Nanobody mutations against a CobB/CobQ-like amidotransferase domain

The target is the CobB/CobQ-like glutamine amidotransferase domain-containing protein from Alphaproteobacteria.

Target sequence: MIFLPGGYPELHAAKLSAATTFRASMQAAAAKGVQIYGECGGYMTLGNTLTDADGVSHKMLGLLPLDTSFAKRKLHLGYRTVTAASGPFIGKYAAHEFHYATTTAAKGTPLFAATDAEGNSLGTFGLINGTTCGSFAHLIEML

Starting nanobody, the first baseline: QVQLVESGGGLVQPGRSLRLSCAASGYDLSYFLVAWYRQAPGKQRELVASIAINGFTYYADSVKGRFTISRDNGKNTVYLQMNSLKPEDTAVYYCNVGGGEYWGQGTQVTVSS

A model of the two together, with the target as the first chain:
């Protein structure tokens, strides 16, 4: 399994977009059915485009049909309970979300259903696409 | 019902060209990485080329400069243009979506004098 951890892709978007060796190895891994999970910044790196704070769009890896933006920064902070029926993290998990990105497009199959700490539905989030998946959730523990 | 259909294979002389097509029903290929694989008799299936959602391409070293992968999202189809064909390109060619479990039926390419 390849795990892409969180980070600040919006500060390095041009460098990530230009990283041809990294992109080729990740694209080959996805094509070969290697399990890939992207966490937060790693999730956005797996996507189609990322728009930075200046409104400039950069191509990411193109492995998930995900577009994200930092042009209108919005804090997403809180504890979540997340549940997945497929992918590398089947089951129910305690999780945390902390980032300033907005999702401008997310197409295809969601990875998780989520609730807040009070049990209110937050809908679905994350994406799964073959053996490539990710979300903004930082998984803490299996419940 | 999901189906992948490869077409465009055939028997050709070395140095000639073929264009393979991978057409999908039940999938919207614009949401997926799509890959071409090939399998020669007695060998393992090998990755030949892939095209990411955003158009980035990958090629195996053995085909770089001779093969071109492309997609037409309006036709829900992915192509493999194979130029300067060699006998070692002889194989059954398969397309695959997202590195997943769904495979097409394959199309035979034979390069022989």
């Amino acid at each position: 399994m390849i795990f892409l951890p969180g980070g600040y892709p919006e500060l390095h978007a041009a460098k990530l977009s230009a990283a041809t060796t990294f992109r080729a190895s990740m694209q080959a891994a996805a094509a070969k059915g290697v399990q890939i999970y992207g966490e937060c910044g790693g999730y956005m790196t797996l996507g189609n485009t990322l728009t930075d704070a200046d409104g400039v769009s950069h191509k990411m890896l193109g492995l998930l049909p995900l577009d994200t933006s930092f042009a209108k920064r919005k804090l997403h902070l809180g504890y979540r309970t997340v549940t997945a029926a497929s992918g590398p993290f089947i089951g129910k998990y305690a999780a945390h979300e902390f980032h300033y990105a907005t999702t401008t497009a997310a197409k295809g199959t969601p990875l998780f259903a989520a609730t807040d700490a009070e049990g209110n539905s937050l809908g679905t989030f994350g994406l799964i696409n073959g053996t490539t998946c990710g979300s903004f959730a930082h998984l803490i523990e299996m419940l | 019902q999901v189906q992948l259909v490869e077409s465009g294979g055939g028997l050709v002389q070395p140095g000639r060209s073929l264009r393979l097509s991978c057409a999908a029903s039940g999938y919207d290929l614009s949401y997926f990485l799509v890959a071409w694989y090939r399998q020669a008799p007695g060998k393992q299936r090998e990755l030949v080329a892939s095209i990411a959602i955003n158009g980035f391409t990958y090629y195996a070293d053995s085909v770089k400069g001779r093969f071109t992968i492309s997609r037409d999202n309006g036709k829900n189809t992915v192509y493999l243009q194979m130029n300067s064909l060699k006998p070692e390109d002889t194989a059954v060619y398969y397309c695959n979506v997202g590195g997943g479990e769904y495979w097409g039926q394959g199309t035979q390419v034979t390069v022989s004098s």

Structures and binding changes alike are computed with a structure prediction model, and nothing here is measured in the lab.

Could you say whether L33T+A52S+N54V is a favourable change for binding the target? Result: No, it is predicted to be strongly unfavourable, and the baseline stays. In the baseline, L33 in CDR1 packs on the target's Q27 and A31. In CDR2, A52 packs on G62, while N54 bonds to K59 through its backbone and to the backbone of M60 through its side chain. The variant has no reliable predicted placement. One likely factor is that valine's side chain cannot hydrogen-bond as asparagine's does, but the three mutations come together and cannot be separated.

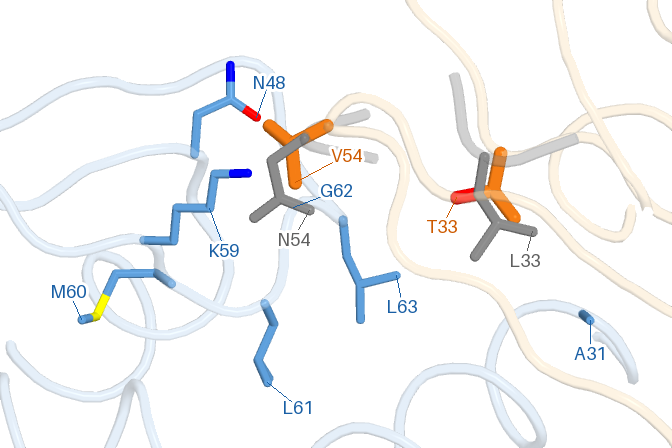
L33T and N54V near target residues A31, N48, K59, M60 and G62, with the old side chains gray, the new ones orange and the target blue. The close-ups each come from a single predicted structure, whose polar contacts are dashed; the description keeps to bonds found in a majority of the models.

Does the Y31T+F56R+E101G variant lose or gain affinity relative to the baseline? Result: It is predicted to lose affinity, by a large margin, so the starting design remains the baseline. Y31 in CDR1 packs on the target's P65 and K107, and its backbone bonds to N129. F56 in CDR2 packs on R23 and K59, and its backbone bonds to Q27. E101 in CDR3 has no steady contact. The model cannot place the variant dependably. R56 would bring a positive charge towards two positive target residues, which may contribute, though the shares of the three are unknown.

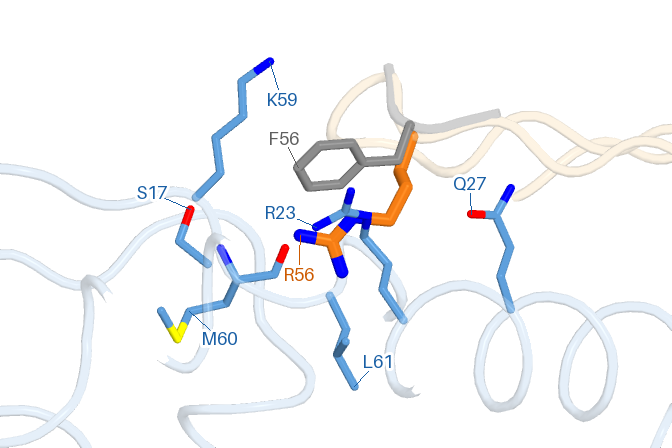
F56R laid onto the earlier design's pose, near target residues R23, Q27, K59 and M60.

Is binding gained or reduced with L33Y+A52G+F56S? Result: Reduced, and by a lot, according to the prediction; the baseline is kept. The contacts at stake are those of L33 with the target's Q27 and A31, A52 with G62, and F56 with R23 and K59. No trustworthy pose comes out for the variant. Serine is far smaller than phenylalanine and offers little to pack with, which may be part of the reason, but this trial cannot say which mutation matters most.

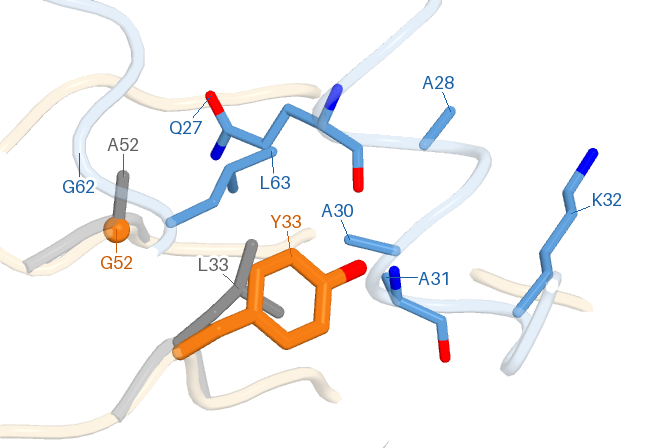
L33Y and A52G laid onto the earlier design's pose, near target residues Q27, A28, A31 and G62.

Does a single substitution, F56I, tend to improve or spoil binding to the target? Result: It tends to spoil it in the prediction, and the baseline is unchanged. I56 still packs on the target's R23, and its backbone still bonds to Q27, but the packing on K59 is gone. Isoleucine is non-polar like phenylalanine but smaller and without a ring, so it probably covers less of this patch.

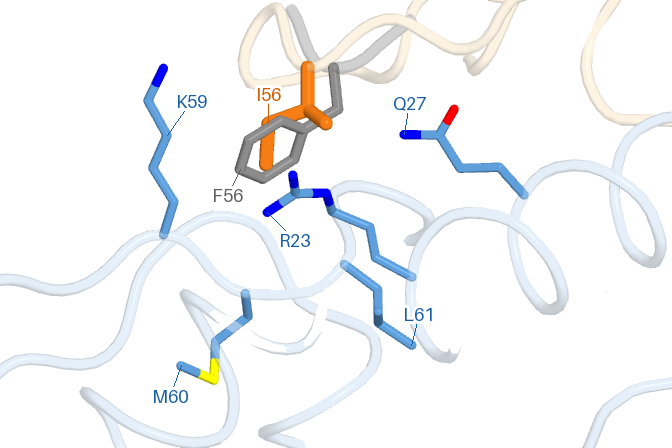
F56I near target residues R23, Q27, K59 and M60.

Suppose A52G+F56R+G98F were present. Would this binder become a poorer binder of the target? Result: Yes, a much poorer one by prediction, and the baseline holds. A52 packs on the target's G62 and F56 on R23 and K59, while G98 in CDR3 makes only marginal contact with A30, N129, G130 and T131. The variant's position on the target is left unresolved. Arginine again places positive charge near R23 and K59, a plausible handicap, but G52 and the bulky F98 could matter too.

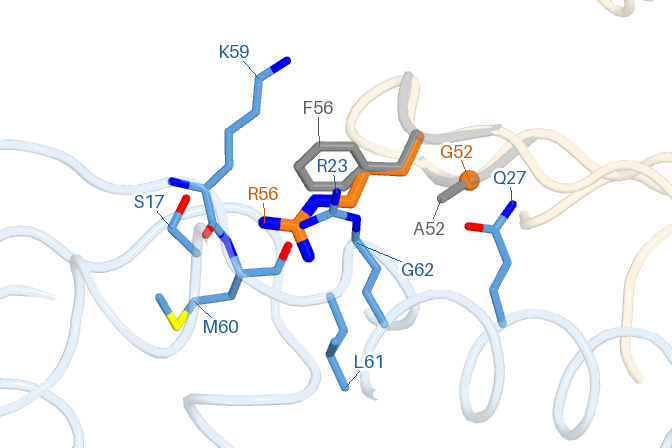
A52G and F56R laid onto the earlier design's pose, near target residues R23, Q27, K59 and G62.

Could you say whether F56L is a favourable change? Result: No, it is predicted to be unfavourable, and the baseline stays in place. L56 keeps every listed contact of F56: packing on the target's R23 and K59, and the backbone bond to Q27. Nearby, N54 gains a side-chain bond to the backbone of N48, but S50 loses its backbone bond to Q27 and Y58 no longer packs on A28. Leucine lacks the aromatic ring, which may weaken the packing even where the same residues are touched.

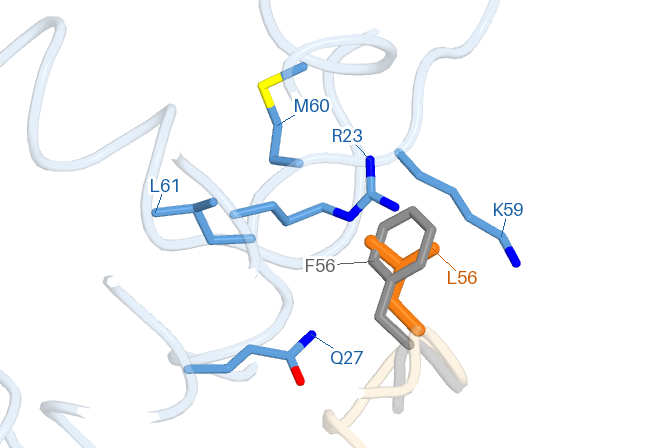
F56L near target residues R23, Q27, K59 and M60.

Does the S50L+I53G+Y58I variant lose or gain affinity relative to the baseline? Result: It is predicted to lose a great deal, so nothing is carried forward. All three residues are in CDR2. S50 bonds to the target's Q27 through both backbone and side chain; L50 only packs there. I53 packs on G62, L63, L64 and P65; G53 keeps just the backbone-to-backbone bond with G62. Y58 packs on Q27 and A28; I58 packs on A24 and Q27. Glycine has no side chain to fill the greasy patch, a likely cost, though the mutations are not tested apart.

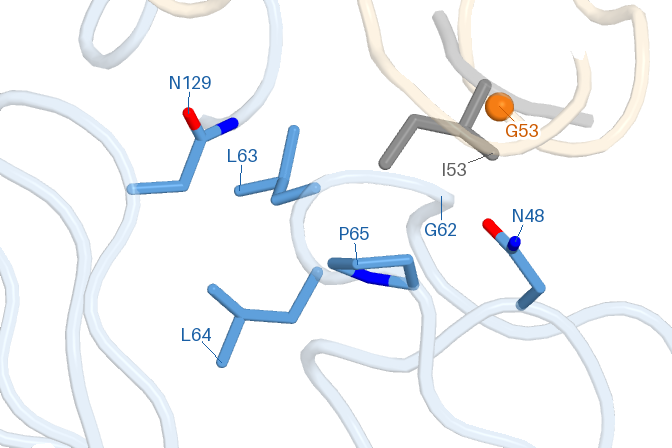
I53G near target residues G62, L63, L64 and P65.

Is binding gained or reduced with F32L+A52G+Y58K? Result: Reduced, heavily, in the prediction, and the baseline does not move. F32 in CDR1 packs on the target's N129, A52 on G62, and Y58 on Q27 and A28. The modelled variant finds no dependable position. Lysine swaps an aromatic ring for a flexible charged chain beside A28, which may suit that spot poorly; the effects of L32 and G52 cannot be singled out.

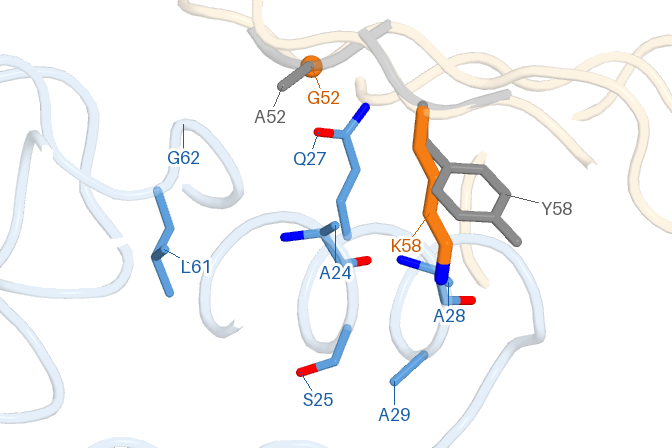
A52G and Y58K laid onto the earlier design's pose, near target residues A24, Q27, A28 and G62.

Does Y31I tend to improve or spoil binding to the target? Result: It tends to improve it, by prediction, and this variant becomes the new baseline. I31 keeps what Y31 has: packing on the target's P65 and K107, and the backbone bond to N129. That bond does not depend on the side chain. N54 also gains a side-chain bond to the backbone of N48. Isoleucine is compact and non-polar, which probably suits P65, and the tyrosine's hydroxyl makes no listed bond that would be missed.

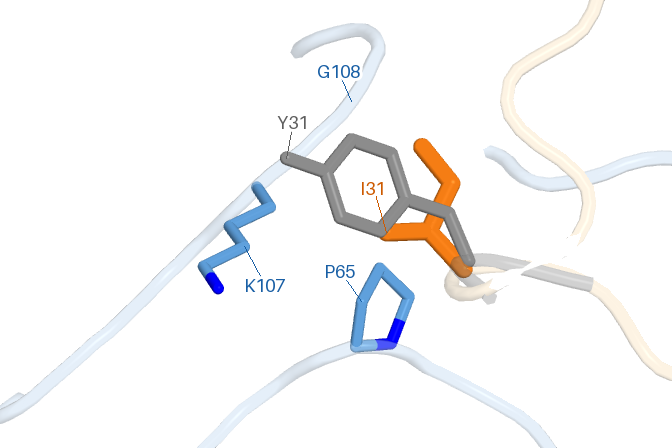
Y31I near target residues P65, K107 and G108.

Suppose F32L+L33T+S50D were added to the new baseline. Would this binder become a poorer binder of the target? Result: Yes, far poorer in the prediction, and the baseline with I31 stays. F32 packs on the target's N129, L33 on Q27 and A31, and S50 bonds to Q27 through both backbone and side chain. The variant yields no credible pose. T33 is smaller and more polar than leucine where A31 offers a non-polar surface, a possible reason among three untangled changes.

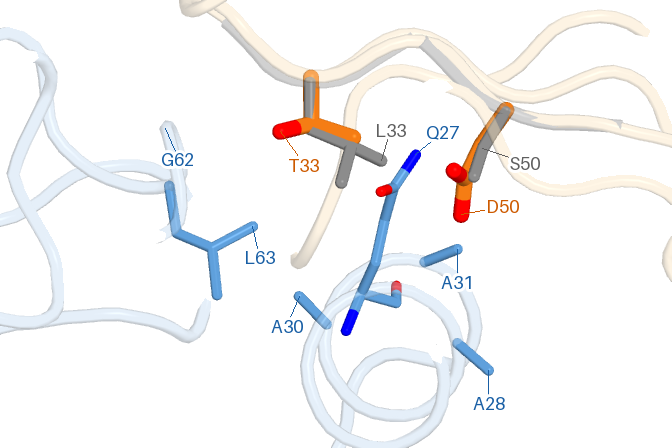
L33T and S50D laid onto the earlier design's pose, near target residues Q27, A28, A31 and G62.

Could you say whether F56H is a favourable change? Result: No, it is predicted to be unfavourable, and the baseline remains. H56 keeps the packing on the target's R23 and K59 and the backbone bond to Q27, and its side chain adds bonds to R23 and to the backbone of M60. The contact list therefore does not explain the loss. Histidine is aromatic but smaller and more polar than phenylalanine, so poorer packing is only a possibility.

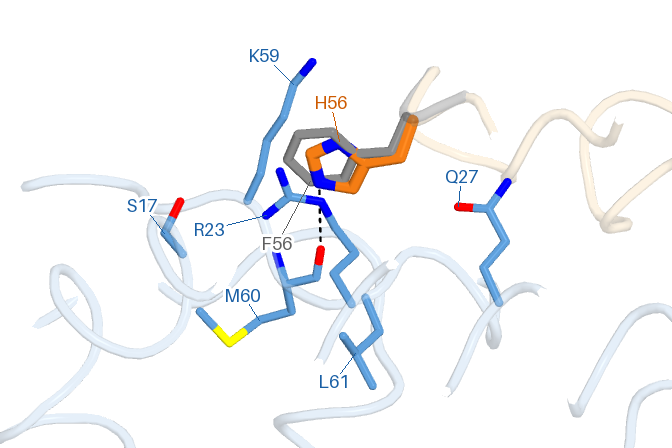
F56H near target residues R23, Q27, K59 and M60.

With I31 now in place, does the F56I variant lose or gain affinity relative to the baseline? Result: It is predicted to lose affinity, and I56 is not kept. This time I56 packs on both of the target's R23 and K59 and keeps the backbone bond to Q27, while Y58 stops packing on A28. As in the starting design, the missing ring is a reasonable suspect.

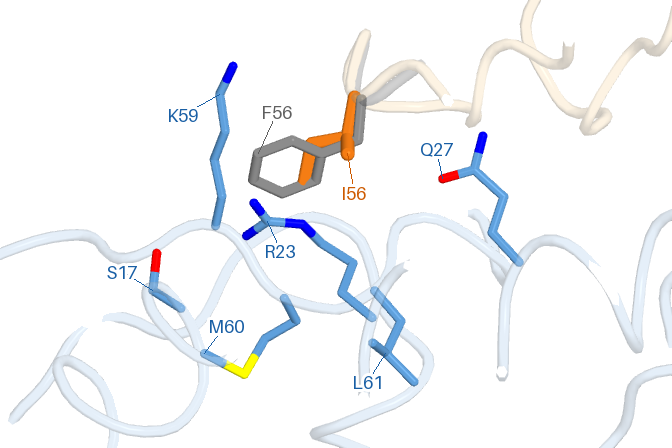
F56I in the baseline carrying I31, near target residues R23, Q27, K59 and M60.

Is binding gained or reduced with F56L in this same baseline? Result: Reduced, and by a large step in the prediction, so F56 stays. L56 packs on the target's R23 but no longer on K59, though its backbone bond to Q27 survives. N54 also loses its side-chain bond to the backbone of N48. A smaller side chain without a ring again seems to cover this patch less well.

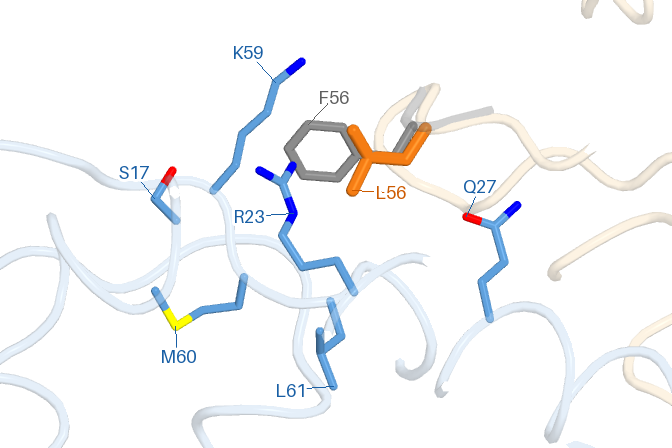
F56L in the baseline carrying I31, near target residues R23, Q27, K59 and M60.

Does I53W tend to improve or spoil binding to the target? Result: It tends to spoil it badly, by prediction, and the baseline keeps I53. That isoleucine packs on the target's G62, L63, L64 and P65 and shares a backbone-to-backbone bond with G62. With W53 the model reaches no firm placement. Tryptophan is also greasy, so its much greater bulk is the likelier problem.

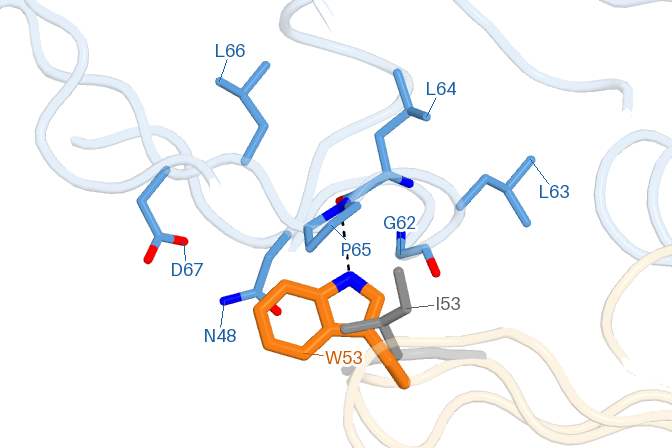
I53W near target residues G62, L63, L64 and P65.

Suppose S50R were present. Would this binder become a poorer binder of the target? Result: Yes, a much poorer one as modelled, and S50 stays in the baseline. The small serine bonds to the target's Q27 through both its backbone and its side chain. With R50 the pose cannot be trusted. Arginine is long and charged, and probably too large for a place that serine fills.

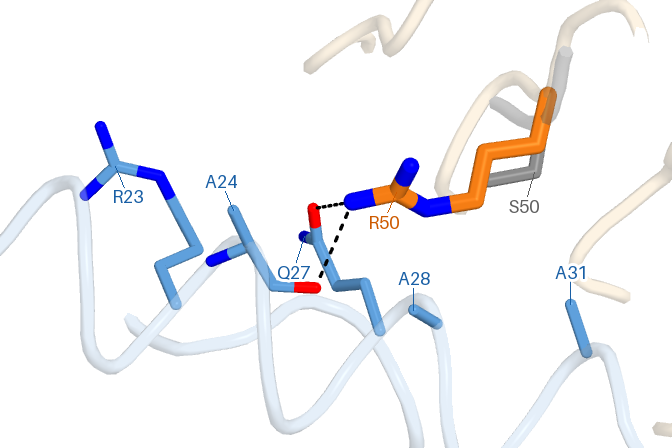
S50R near target residues R23, Q27, A28 and A31.

Could you say whether L33D is a favourable change? Result: No, it is predicted to be highly unfavourable, and the baseline is untouched. L33 packs on the target's Q27 and A31, and D33 leaves the model without a convincing pose. Here the mutation stands alone, so the loss belongs to it. A negative charge in place of a greasy side chain likely sits badly against A31.

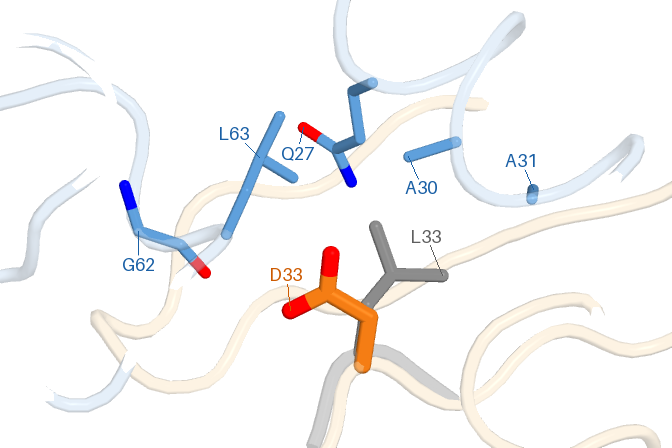
L33D laid onto the earlier design's pose, near target residues Q27, A31 and G62.

Does the G55D+G100N+E101G variant lose or gain affinity relative to the baseline? Result: It is predicted to gain affinity, and all three mutations join the baseline. G55 is in CDR2, G100 and E101 in CDR3, and none of them has a steady target contact before or after. The one listed change is a loss, N54's packing on the target's G62. The contacts do not explain the gain, and no single mutation can be credited.

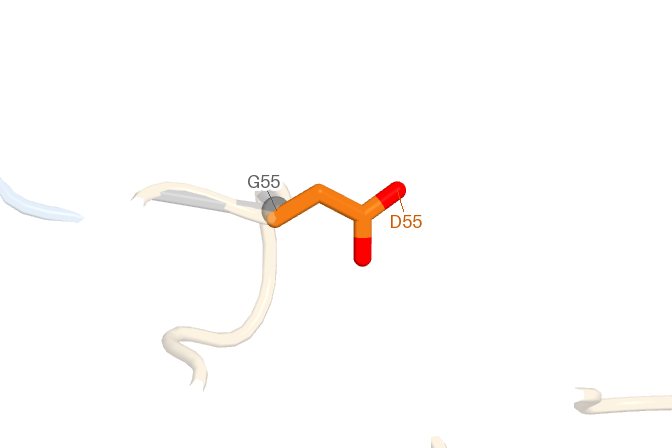
G55D in CDR2, with no target residue close enough to be drawn.

The overall best is this last variant, which carries Y31I+G55D+G100N+E101G and is predicted to bind far better than the starting design.

Final sequence: QVQLVESGGGLVQPGRSLRLSCAASGYDLSIFLVAWYRQAPGKQRELVASIAINDFTYYADSVKGRFTISRDNGKNTVYLQMNSLKPEDTAVYYCNVGGNGYWGQGTQVTVSS

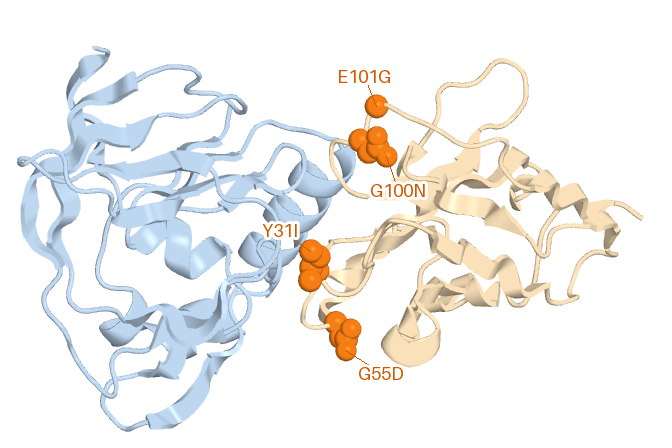
The whole final complex, with the target pale blue, the binder pale orange and the side chains that differ from the start shown as orange spheres.

What does this target want from a binder? The predictions favor a CDR2 that keeps its main contacts. Position 56 calls for phenylalanine against R23 and K59: isoleucine, leucine and histidine each fall short alone, while arginine and serine appear only in failing groups. Position 53 wants a mid-sized greasy side chain against G62, L63, L64 and P65; tryptophan fails alone, and glycine fails in company. Position 50 suits a small serine that bonds to Q27, and arginine there is to be avoided. In CDR1, position 33 wants a greasy leucine near A31, not aspartate, and position 31 does well with isoleucine against P65 and K107. Changes at 32, 52, 54 and 58 fail only in groups, so keeping F32, A52, N54 and Y58 is the cautious choice, not a proven need. Positions 55, 100 and 101 show that mutations away from the contacts can also help, for reasons these models leave open.